The patch of target that this nanobody covers runs along a helix, over a short loop and onto the start of the next helix. It mixes small polar side chains with a lysine, a greasy strip and two exposed tyrosines. The target is a helix-turn-helix domain protein from Clostridium, and this may be one domain of it; such folds commonly bind DNA.

Target sequence: MNKTATFIEVFETIETGSSAVYEDLPENTFAEKIFKLRMLHGLTQRQFAARCGIGYSSVCKYELGYTPSSYNLEKIIDALNLDINYFD

Starting nanobody: QVQLQESGGGLVQPGGSLRLSCAASGDVSSILDVGWYRQSPGKQRELVATIDSDGRTDHVYSVKGRFTISRENAKNAWYLQMNSLKPEDTGVYYCHAFLSDLGESWGQGTQVTVSS

Predicted complex (target, then binder):
């Protein structure tokens, strides 16, 4: 019944940058991968956008299931040092 | 409640230029970004370019260097300058707005035809 992180655990993870709570998040779709990456880095959507050099609205859209441009996809891969095939 | 009206489409020869316009009305302060999409017959609508409220732009590789998206803040208008047009750029071009309530709005579309 209580299989999600508590409110306090989520706040502590965000502030410390710890990613342990989010390792079980699904990553079957691009949206799920982006959300999981962001939570694993302990970033808000605005912070994630700044980290990757892309727009805030782009991060919002990607987590809603919009398709990214190849250009923004490459920016995310480069900024987070991901494998070139990470989103395949 | 955002309404979008496109204009500027037409018939042009390969190598030519067109400028598309998108005017917004209604709750324009809710717009987080504007984009242009295009659709050829029998294909899915595909992203062409976006510009956000900070002026940050993005283009797909096939149009980078040929198309430029811009915004005229005072008029709540967005433009797509299309240069060096190719037959494969033919399609219906749609203005799209992504909104602060996480919704979207679409224009009616304007036809662009590139043929000799």

Everything said here about structure or binding comes from computer prediction; none of it was measured. Residues are numbered sequentially along each chain.

In the starting model, three groups of binder residues made the contact. In CDR1, Asp33 hydrogen-bonded to target Ser57 and formed a salt bridge with target Lys61. In and beside CDR2, Arg56 lay against Ile54, Asp58 hydrogen-bonded to Ser69 and Asn72, and Tyr61 reached Ser70, Tyr71 and Glu74. In CDR3, Phe98 covered Cys60, Lys61, Leu64 and Tyr66, with Leu102 on Leu64 and both His96 and Glu104 on Tyr66. This was the first parent.

Trial 1 was a single CDR2 mutation, D52H. It was predicted to impair binding severely, so the parent stayed. Asp52 had only grazed target Gly55 and Ser57, and with His52 the model no longer settled on one placement of the binder. So little contact was at stake that the contacts don't explain the size of the loss.

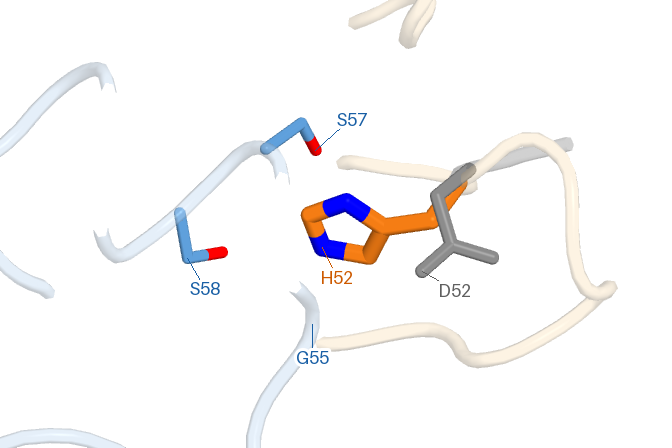
D52H beside target Gly55, Ser57 and Ser58, laid onto the parent's pose, with the old side chain in gray, the new one in orange and the target in blue. Dashes in these pictures mark polar contacts in a single prediction; a bond that most other predictions lack is treated as absent in the text.

Trial 2 moved to CDR3 with F98L. The mutation was computed to be highly unfavorable, and the parent was kept. Phe98 had covered Cys60, Lys61, Leu64 and Tyr66 of the target; Leu98 left the binder without a reliable position. Leucine is greasy too, but smaller and not aromatic, so it probably filled this patch less well.

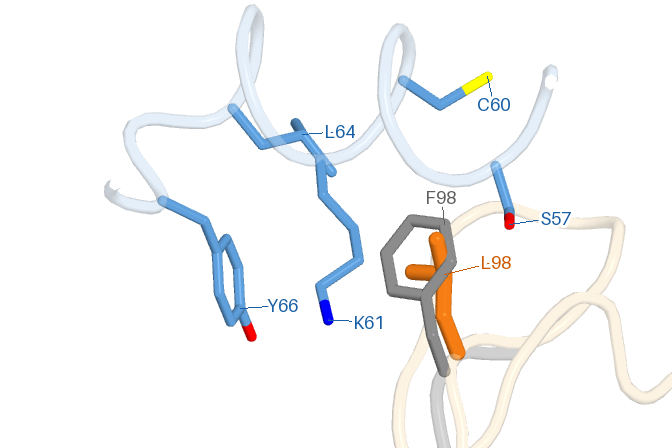
F98L beside target Ser57, Cys60, Lys61, Leu64 and Tyr66.

Trial 3 was R56W, in CDR2. This one was predicted to strengthen binding, and Trp56 was carried forward into a new parent. Arg56 had rested on target Ile54 alone, whereas Trp56 also touched Gly53 and Gly55. A broad aromatic side chain likely offered more surface to this stretch than a charged, flexible one.

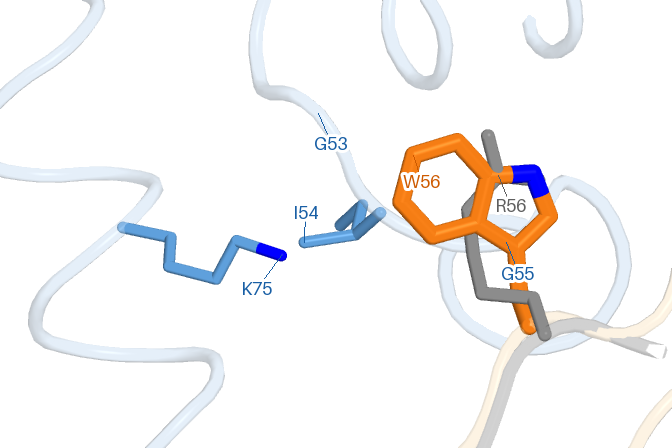
R56W beside target Gly53, Ile54, Gly55 and Lys75.

Trial 4 combined four mutations: D52N, W56N and D58L in CDR2, and H96I in CDR3. Together they were predicted to be very harmful, and the parent held. The set removed Trp56 from its glycines and Ile54, Asp58 from its hydrogen bonds to Ser69 and Asn72, and His96 from Tyr66, and no dependable pose remained. Leu58 cannot form side-chain hydrogen bonds, which may have contributed, but the four cannot be separated.

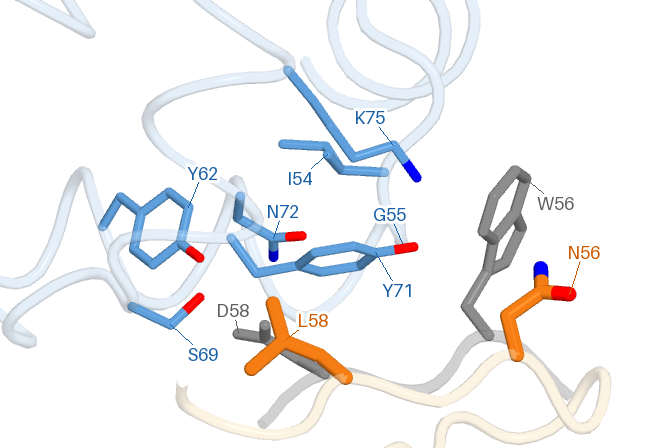
D58L and W56N beside target Ile54, Gly55, Tyr62, Ser69, Tyr71, Asn72 and Lys75, laid onto the parent's pose.

Trial 5 also changed four positions: L32S in CDR1, T50D in CDR2, and F98I and L102F in CDR3. The modelled interaction got much weaker, and the parent was unchanged. Here the complex could still be read. Asp50 gained a salt bridge with target Lys61, and Phe102 still lay on Leu64, but Ile98 kept only Lys61 and Tyr66, losing Cys60 and Leu64. Asp58 exchanged its bonds to the side chains of Ser69 and Asn72 for bonds to their backbone. One new charge pair evidently did not make up for the rest.

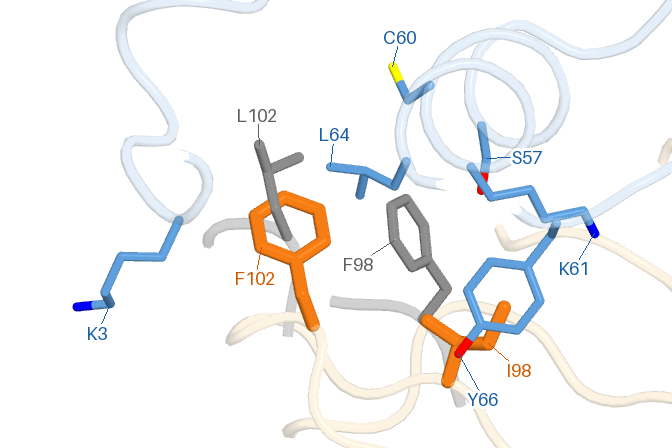
F98I and L102F beside target Lys3, Ser57, Cys60, Lys61, Leu64 and Tyr66.

Trial 6 put together D33N in CDR1, D52S and D58N in CDR2, and E104K in CDR3. The group was predicted to weaken binding greatly, so nothing was carried forward. Asp33 had paired with target Lys61, and neutral Asn33 cannot form that salt bridge. Glu104, which had hydrogen-bonded to Tyr66, became a positive lysine. The binder's placement became uncertain, perhaps partly through lost negative charge, though no single mutation can be blamed.

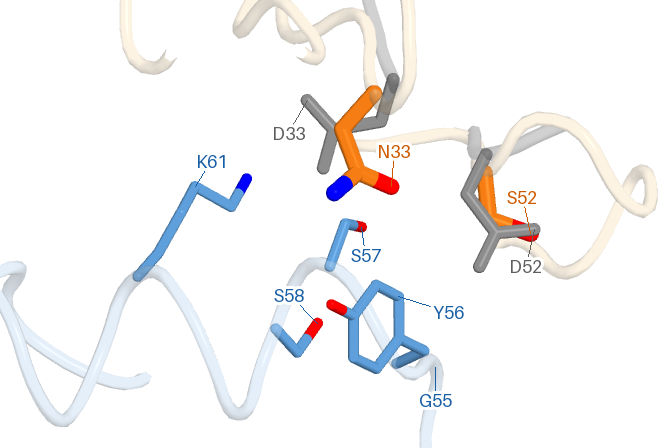
D33N and D52S beside target Gly55, Tyr56, Ser57, Ser58 and Lys61, laid onto the parent's pose.

Trial 7 joined L32D in CDR1, T57S in CDR2, and F98Y and L102F in CDR3. It was computed to be strongly unfavorable, and the parent survived again. Leu32 and Thr57 had made only glancing contact, with Ser57 and Tyr71 of the target, while Phe98 had covered the greasy strip. Tyr98 keeps the ring but adds a polar hydroxyl, a possible drawback there. With no trustworthy pose, the shares stay unknown.

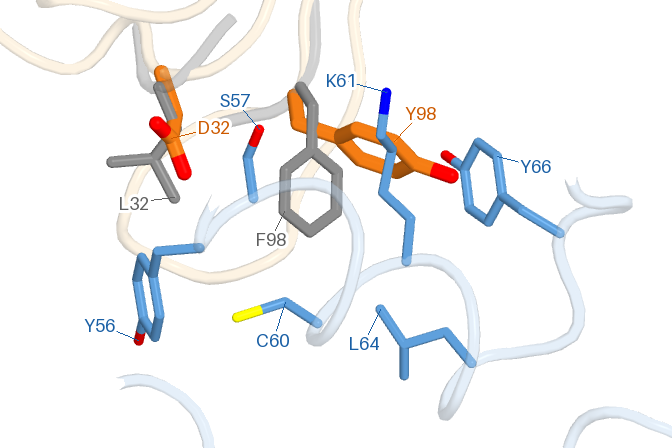
L32D and F98Y beside target Tyr56, Ser57, Cys60, Lys61, Leu64 and Tyr66, laid onto the parent's pose.

Trial 8 returned to F98L, now alone beside Trp56. Again it was predicted to be very harmful, and the parent stood. This time the model showed where the leucine went: it touched only target Lys61, having given up Cys60, Leu64 and Tyr66. That fits the idea that leucine is too small to span the patch, and Trp56 did not compensate.

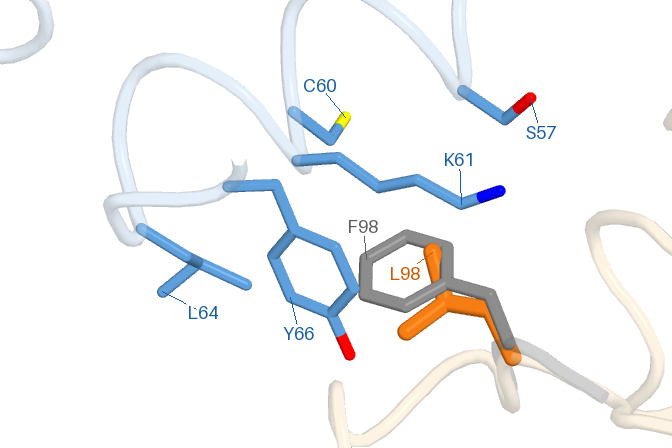
F98L, in the parent carrying Trp56, beside target Ser57, Cys60, Lys61, Leu64 and Tyr66.

Trial 9 placed a still smaller greasy residue at the same CDR3 position, F98V. Binding was predicted to be badly impaired, and the parent remained. The four-residue contact of Phe98 had no stable replacement, since the model could not place the binder with any certainty. Valine's small size is the likeliest reason.

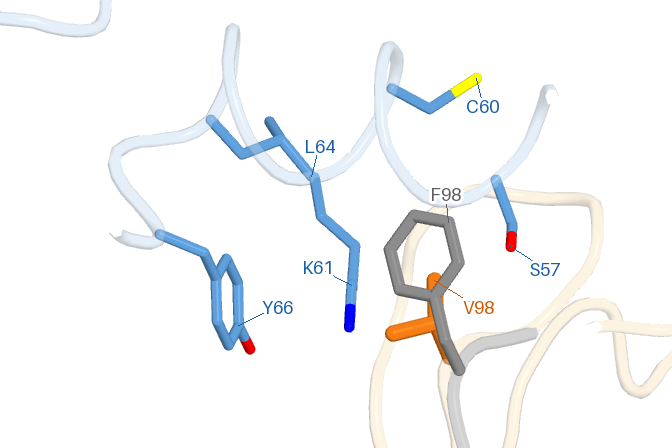
F98V beside target Ser57, Cys60, Lys61, Leu64 and Tyr66.

Trial 10 stayed within CDR2, with T50V, D52Y, T57Y and D58N. As a set, these were predicted to weaken binding by a wide margin; the parent was retained. Residues 50, 52 and 57 had made only light contact with the target, but Asp58 had bonded to Ser69 and Asn72. Asn58 is polar but uncharged, and two bulky tyrosines arrived with it. The pose was lost, and the cause can't be assigned.

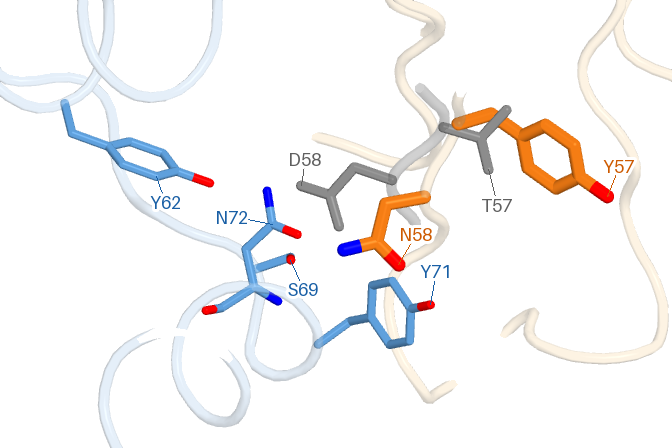
D58N and T57Y beside target Tyr62, Ser69, Tyr71 and Asn72, laid onto the parent's pose.

Trial 11 changed two neighbors in CDR1, L32E and D33S. The pair was computed to be heavily unfavorable, leaving the parent in place. Asp33 had held Ser57 by a hydrogen bond and Lys61 by a salt bridge. Ser33 has no charge to offer Lys61, and although Glu32 brought one next door, the model found no firm arrangement. A negative charge nearby was seemingly no substitute.

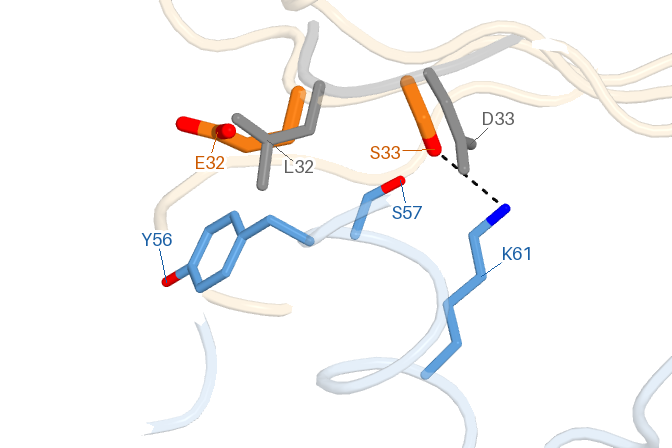
D33S and L32E beside target Tyr56, Ser57 and Lys61.

Trial 12 tested D58V by itself in CDR2. The mutation was predicted to be extremely harmful, and the parent carried on. Because it stood alone, this result speaks directly about Asp58, which had hydrogen-bonded to target Ser69 and Asn72. Valine's side chain cannot hydrogen-bond, a likely reason that the binder lost its defined seat.

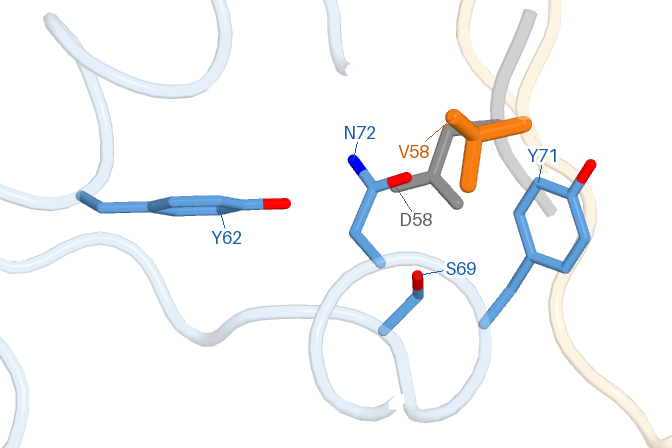
D58V beside target Tyr62, Ser69, Tyr71 and Asn72, laid onto the parent's pose.

Trial 13 paired D58Y in CDR2 with H96I in CDR3. The modelled interaction became far weaker, so the parent was kept. Tyr58 can hydrogen-bond, but it is much larger than aspartate and uncharged, which may have suited the space beside Ser69 and Asn72 poorly. Ile96 also replaced the histidine lying on target Tyr66. No clear pose emerged to divide the blame.

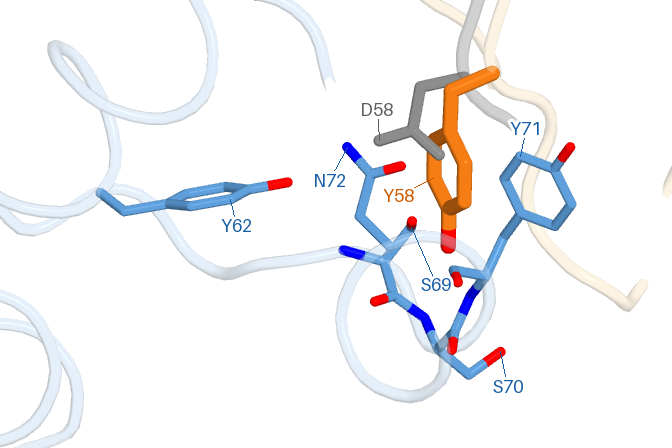
D58Y beside target Tyr62, Ser69, Ser70, Tyr71 and Asn72, laid onto the parent's pose.

Trial 14 spread four mutations over all three loops: L32V, D58T, L102V and E104T. The combination was predicted to impair binding drastically, and the parent persisted. Thr58 is polar but lacks aspartate's charge. At the CDR3 end, Leu102 on target Leu64 and Glu104 on Tyr66 were both replaced by smaller residues. Several modest losses may have added up, but with the pose undefined this is only an inference.

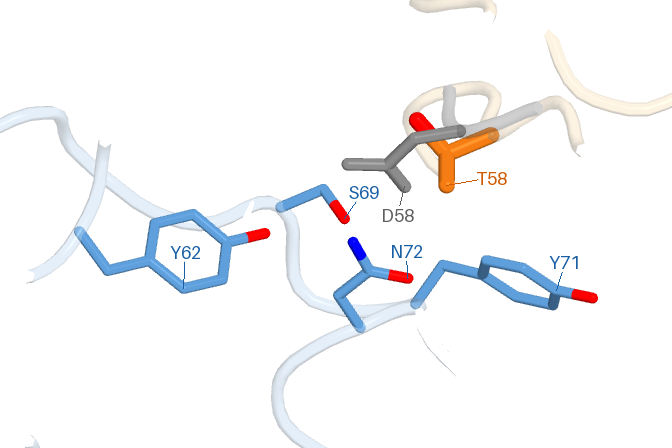
D58T beside target Tyr62, Ser69, Tyr71 and Asn72, laid onto the parent's pose.

Trial 15 brought together D33H in CDR1, H59Y in CDR2, and H96I and F98Y in CDR3. This was computed to be markedly unfavorable, and the parent was untouched. His33 cannot supply the negative charge that had paired with target Lys61, and Tyr98 again put a hydroxyl near the greasy strip. His59 had rested on Tyr71. The model gave no reliable placement, so their separate effects stay hidden.

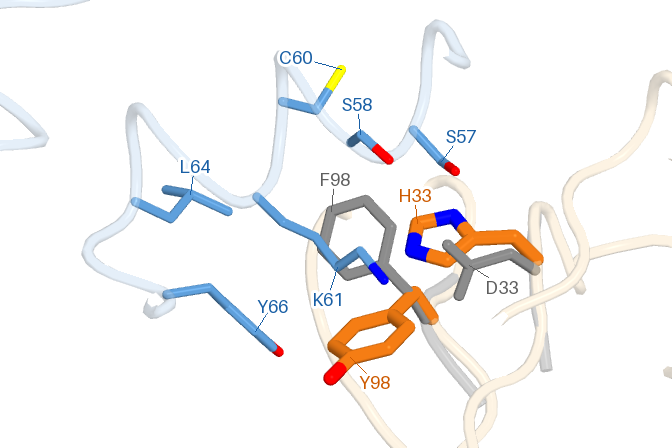
F98Y and D33H beside target Ser57, Ser58, Cys60, Lys61, Leu64 and Tyr66, laid onto the parent's pose.

Trial 16 was a pair, D58S in CDR2 and F98Y in CDR3. It was predicted to weaken binding severely, and the parent stayed. The binder moved to a different site: Tyr98 now lay against target Arg46, and Ser58 had no lasting contact. Losing both the aspartate and the phenylalanine apparently removed what held the original pose, though the pair doesn't show which mattered more.

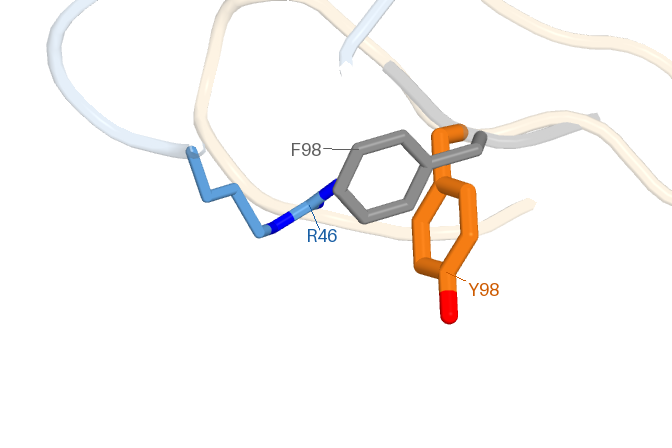
F98Y beside target Arg46, with the old binder laid onto the new pose.

Trial 17 joined D33L in CDR1 to H59W in CDR2. The pair was predicted to improve binding, and both mutations joined Trp56 in a new parent. Leu33 gave up the salt bridge but still touched target Ser57 and Lys61. Trp59 lay on Tyr71, while the backbone of residue 59 hydrogen-bonded to Ser69 and to the backbone of Ser70 and Tyr71. Framework Leu47 also reached Ser69. The larger aromatic at 59 plausibly helped, but the pair was never split.

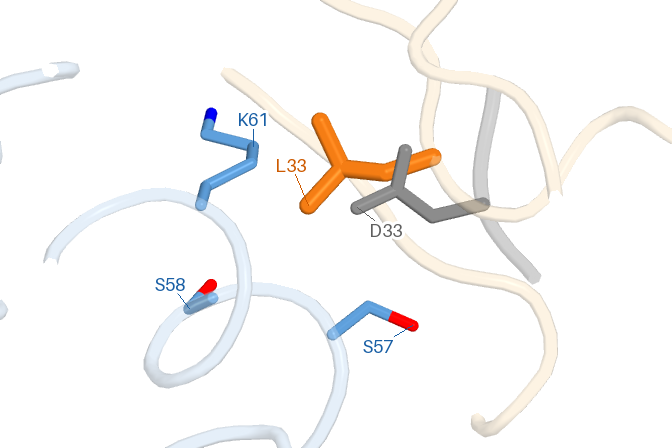
D33L beside target Ser57, Ser58 and Lys61.

Trial 18 was W56Y alone, in CDR2. It was predicted to be very harmful, and the parent with Trp56, Leu33 and Trp59 was kept. Trp56 had touched target Gly53, Ile54 and Gly55; Tyr56, smaller though still aromatic, left no confident placement. The lost surface may matter, but a contact at the edge of the interface hardly accounts for so large a drop.

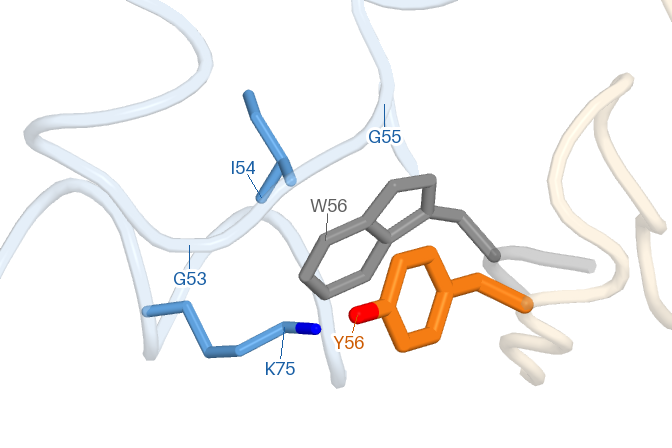
W56Y beside target Gly53, Ile54, Gly55 and Lys75, laid onto the parent's pose.

Trial 19 combined L33D in CDR1, D52H and W56T in CDR2, and L99F in CDR3. Together they were predicted to strengthen binding, and all four were carried forward. Asp33 regained its hydrogen bond to target Ser57 and its salt bridge with Lys61, and His52 added a hydrogen bond to Ser57. Leu32 now touched Ser57 as well, and Asp58 again bonded to the side chain of Ser69. Thr56 and Phe99 had no lasting target contact. The restored charge pair is a reasonable part of the explanation, but the set was not taken apart.

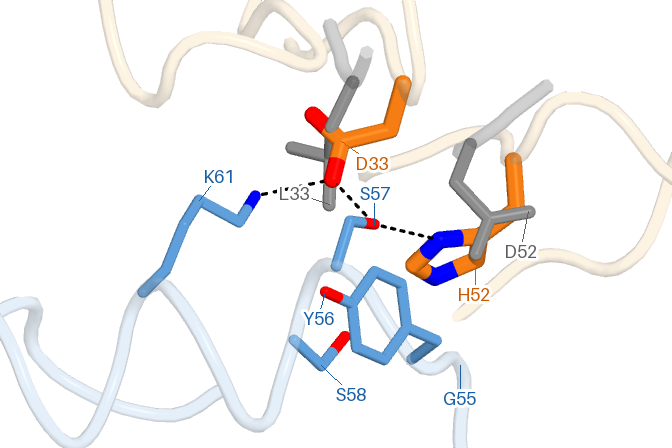
L33D and D52H beside target Gly55, Tyr56, Ser57, Ser58 and Lys61.

That last parent was the best design overall, with a large predicted improvement over the start. It differs from the start by D52H, R56T, H59W and L99F; position 33 is aspartate again.

Final nanobody: QVQLQESGGGLVQPGGSLRLSCAASGDVSSILDVGWYRQSPGKQRELVATIHSDGTTDWVYSVKGRFTISRENAKNAWYLQMNSLKPEDTGVYYCHAFFSDLGESWGQGTQVTVSS

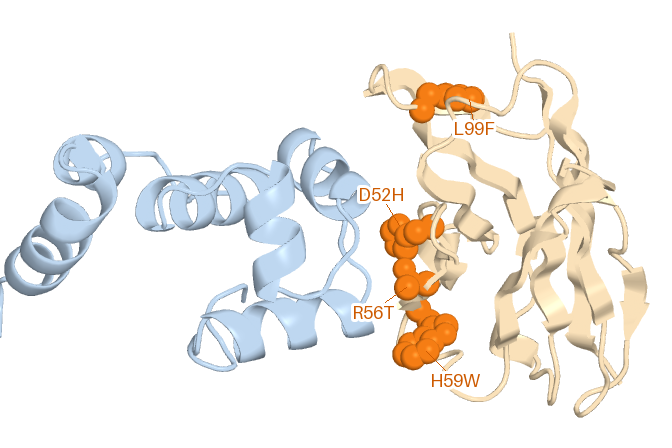
The whole final complex, with the target in pale blue, the binder in pale orange and the side chains that differ from the start as orange spheres.

What does this target want from a binder? The predictions favor a large, purely greasy aromatic at 98, over target Cys60, Lys61, Leu64 and Tyr66. Leucine and valine failed there on their own, while isoleucine and tyrosine failed only in company.

They favor aspartate at 58, facing Ser69 and Asn72. Valine failed alone, and every other replacement failed within a group.

At 33, aspartate suits Ser57 and Lys61. Asparagine, serine and histidine appeared only in losing sets, yet leucine was tolerated alongside Trp59, so the charge is helpful rather than strictly required. Tryptophan at 59, against Tyr71, appeared in both later gains, but never by itself.

Positions 52 and 56 depend on their surroundings. D52H was harmful in the starting design and part of a gain later. At 56, tryptophan beat arginine and tyrosine failed, yet threonine sits in the best design without touching the target.

His96 and Glu104, both on Tyr66, are best left alone: their replacements failed, though always in groups. Above all, the predictions advise against shrinking Phe98, taking the charge from Asp58, or counting on one new salt bridge, as with Asp50, to repay losses elsewhere.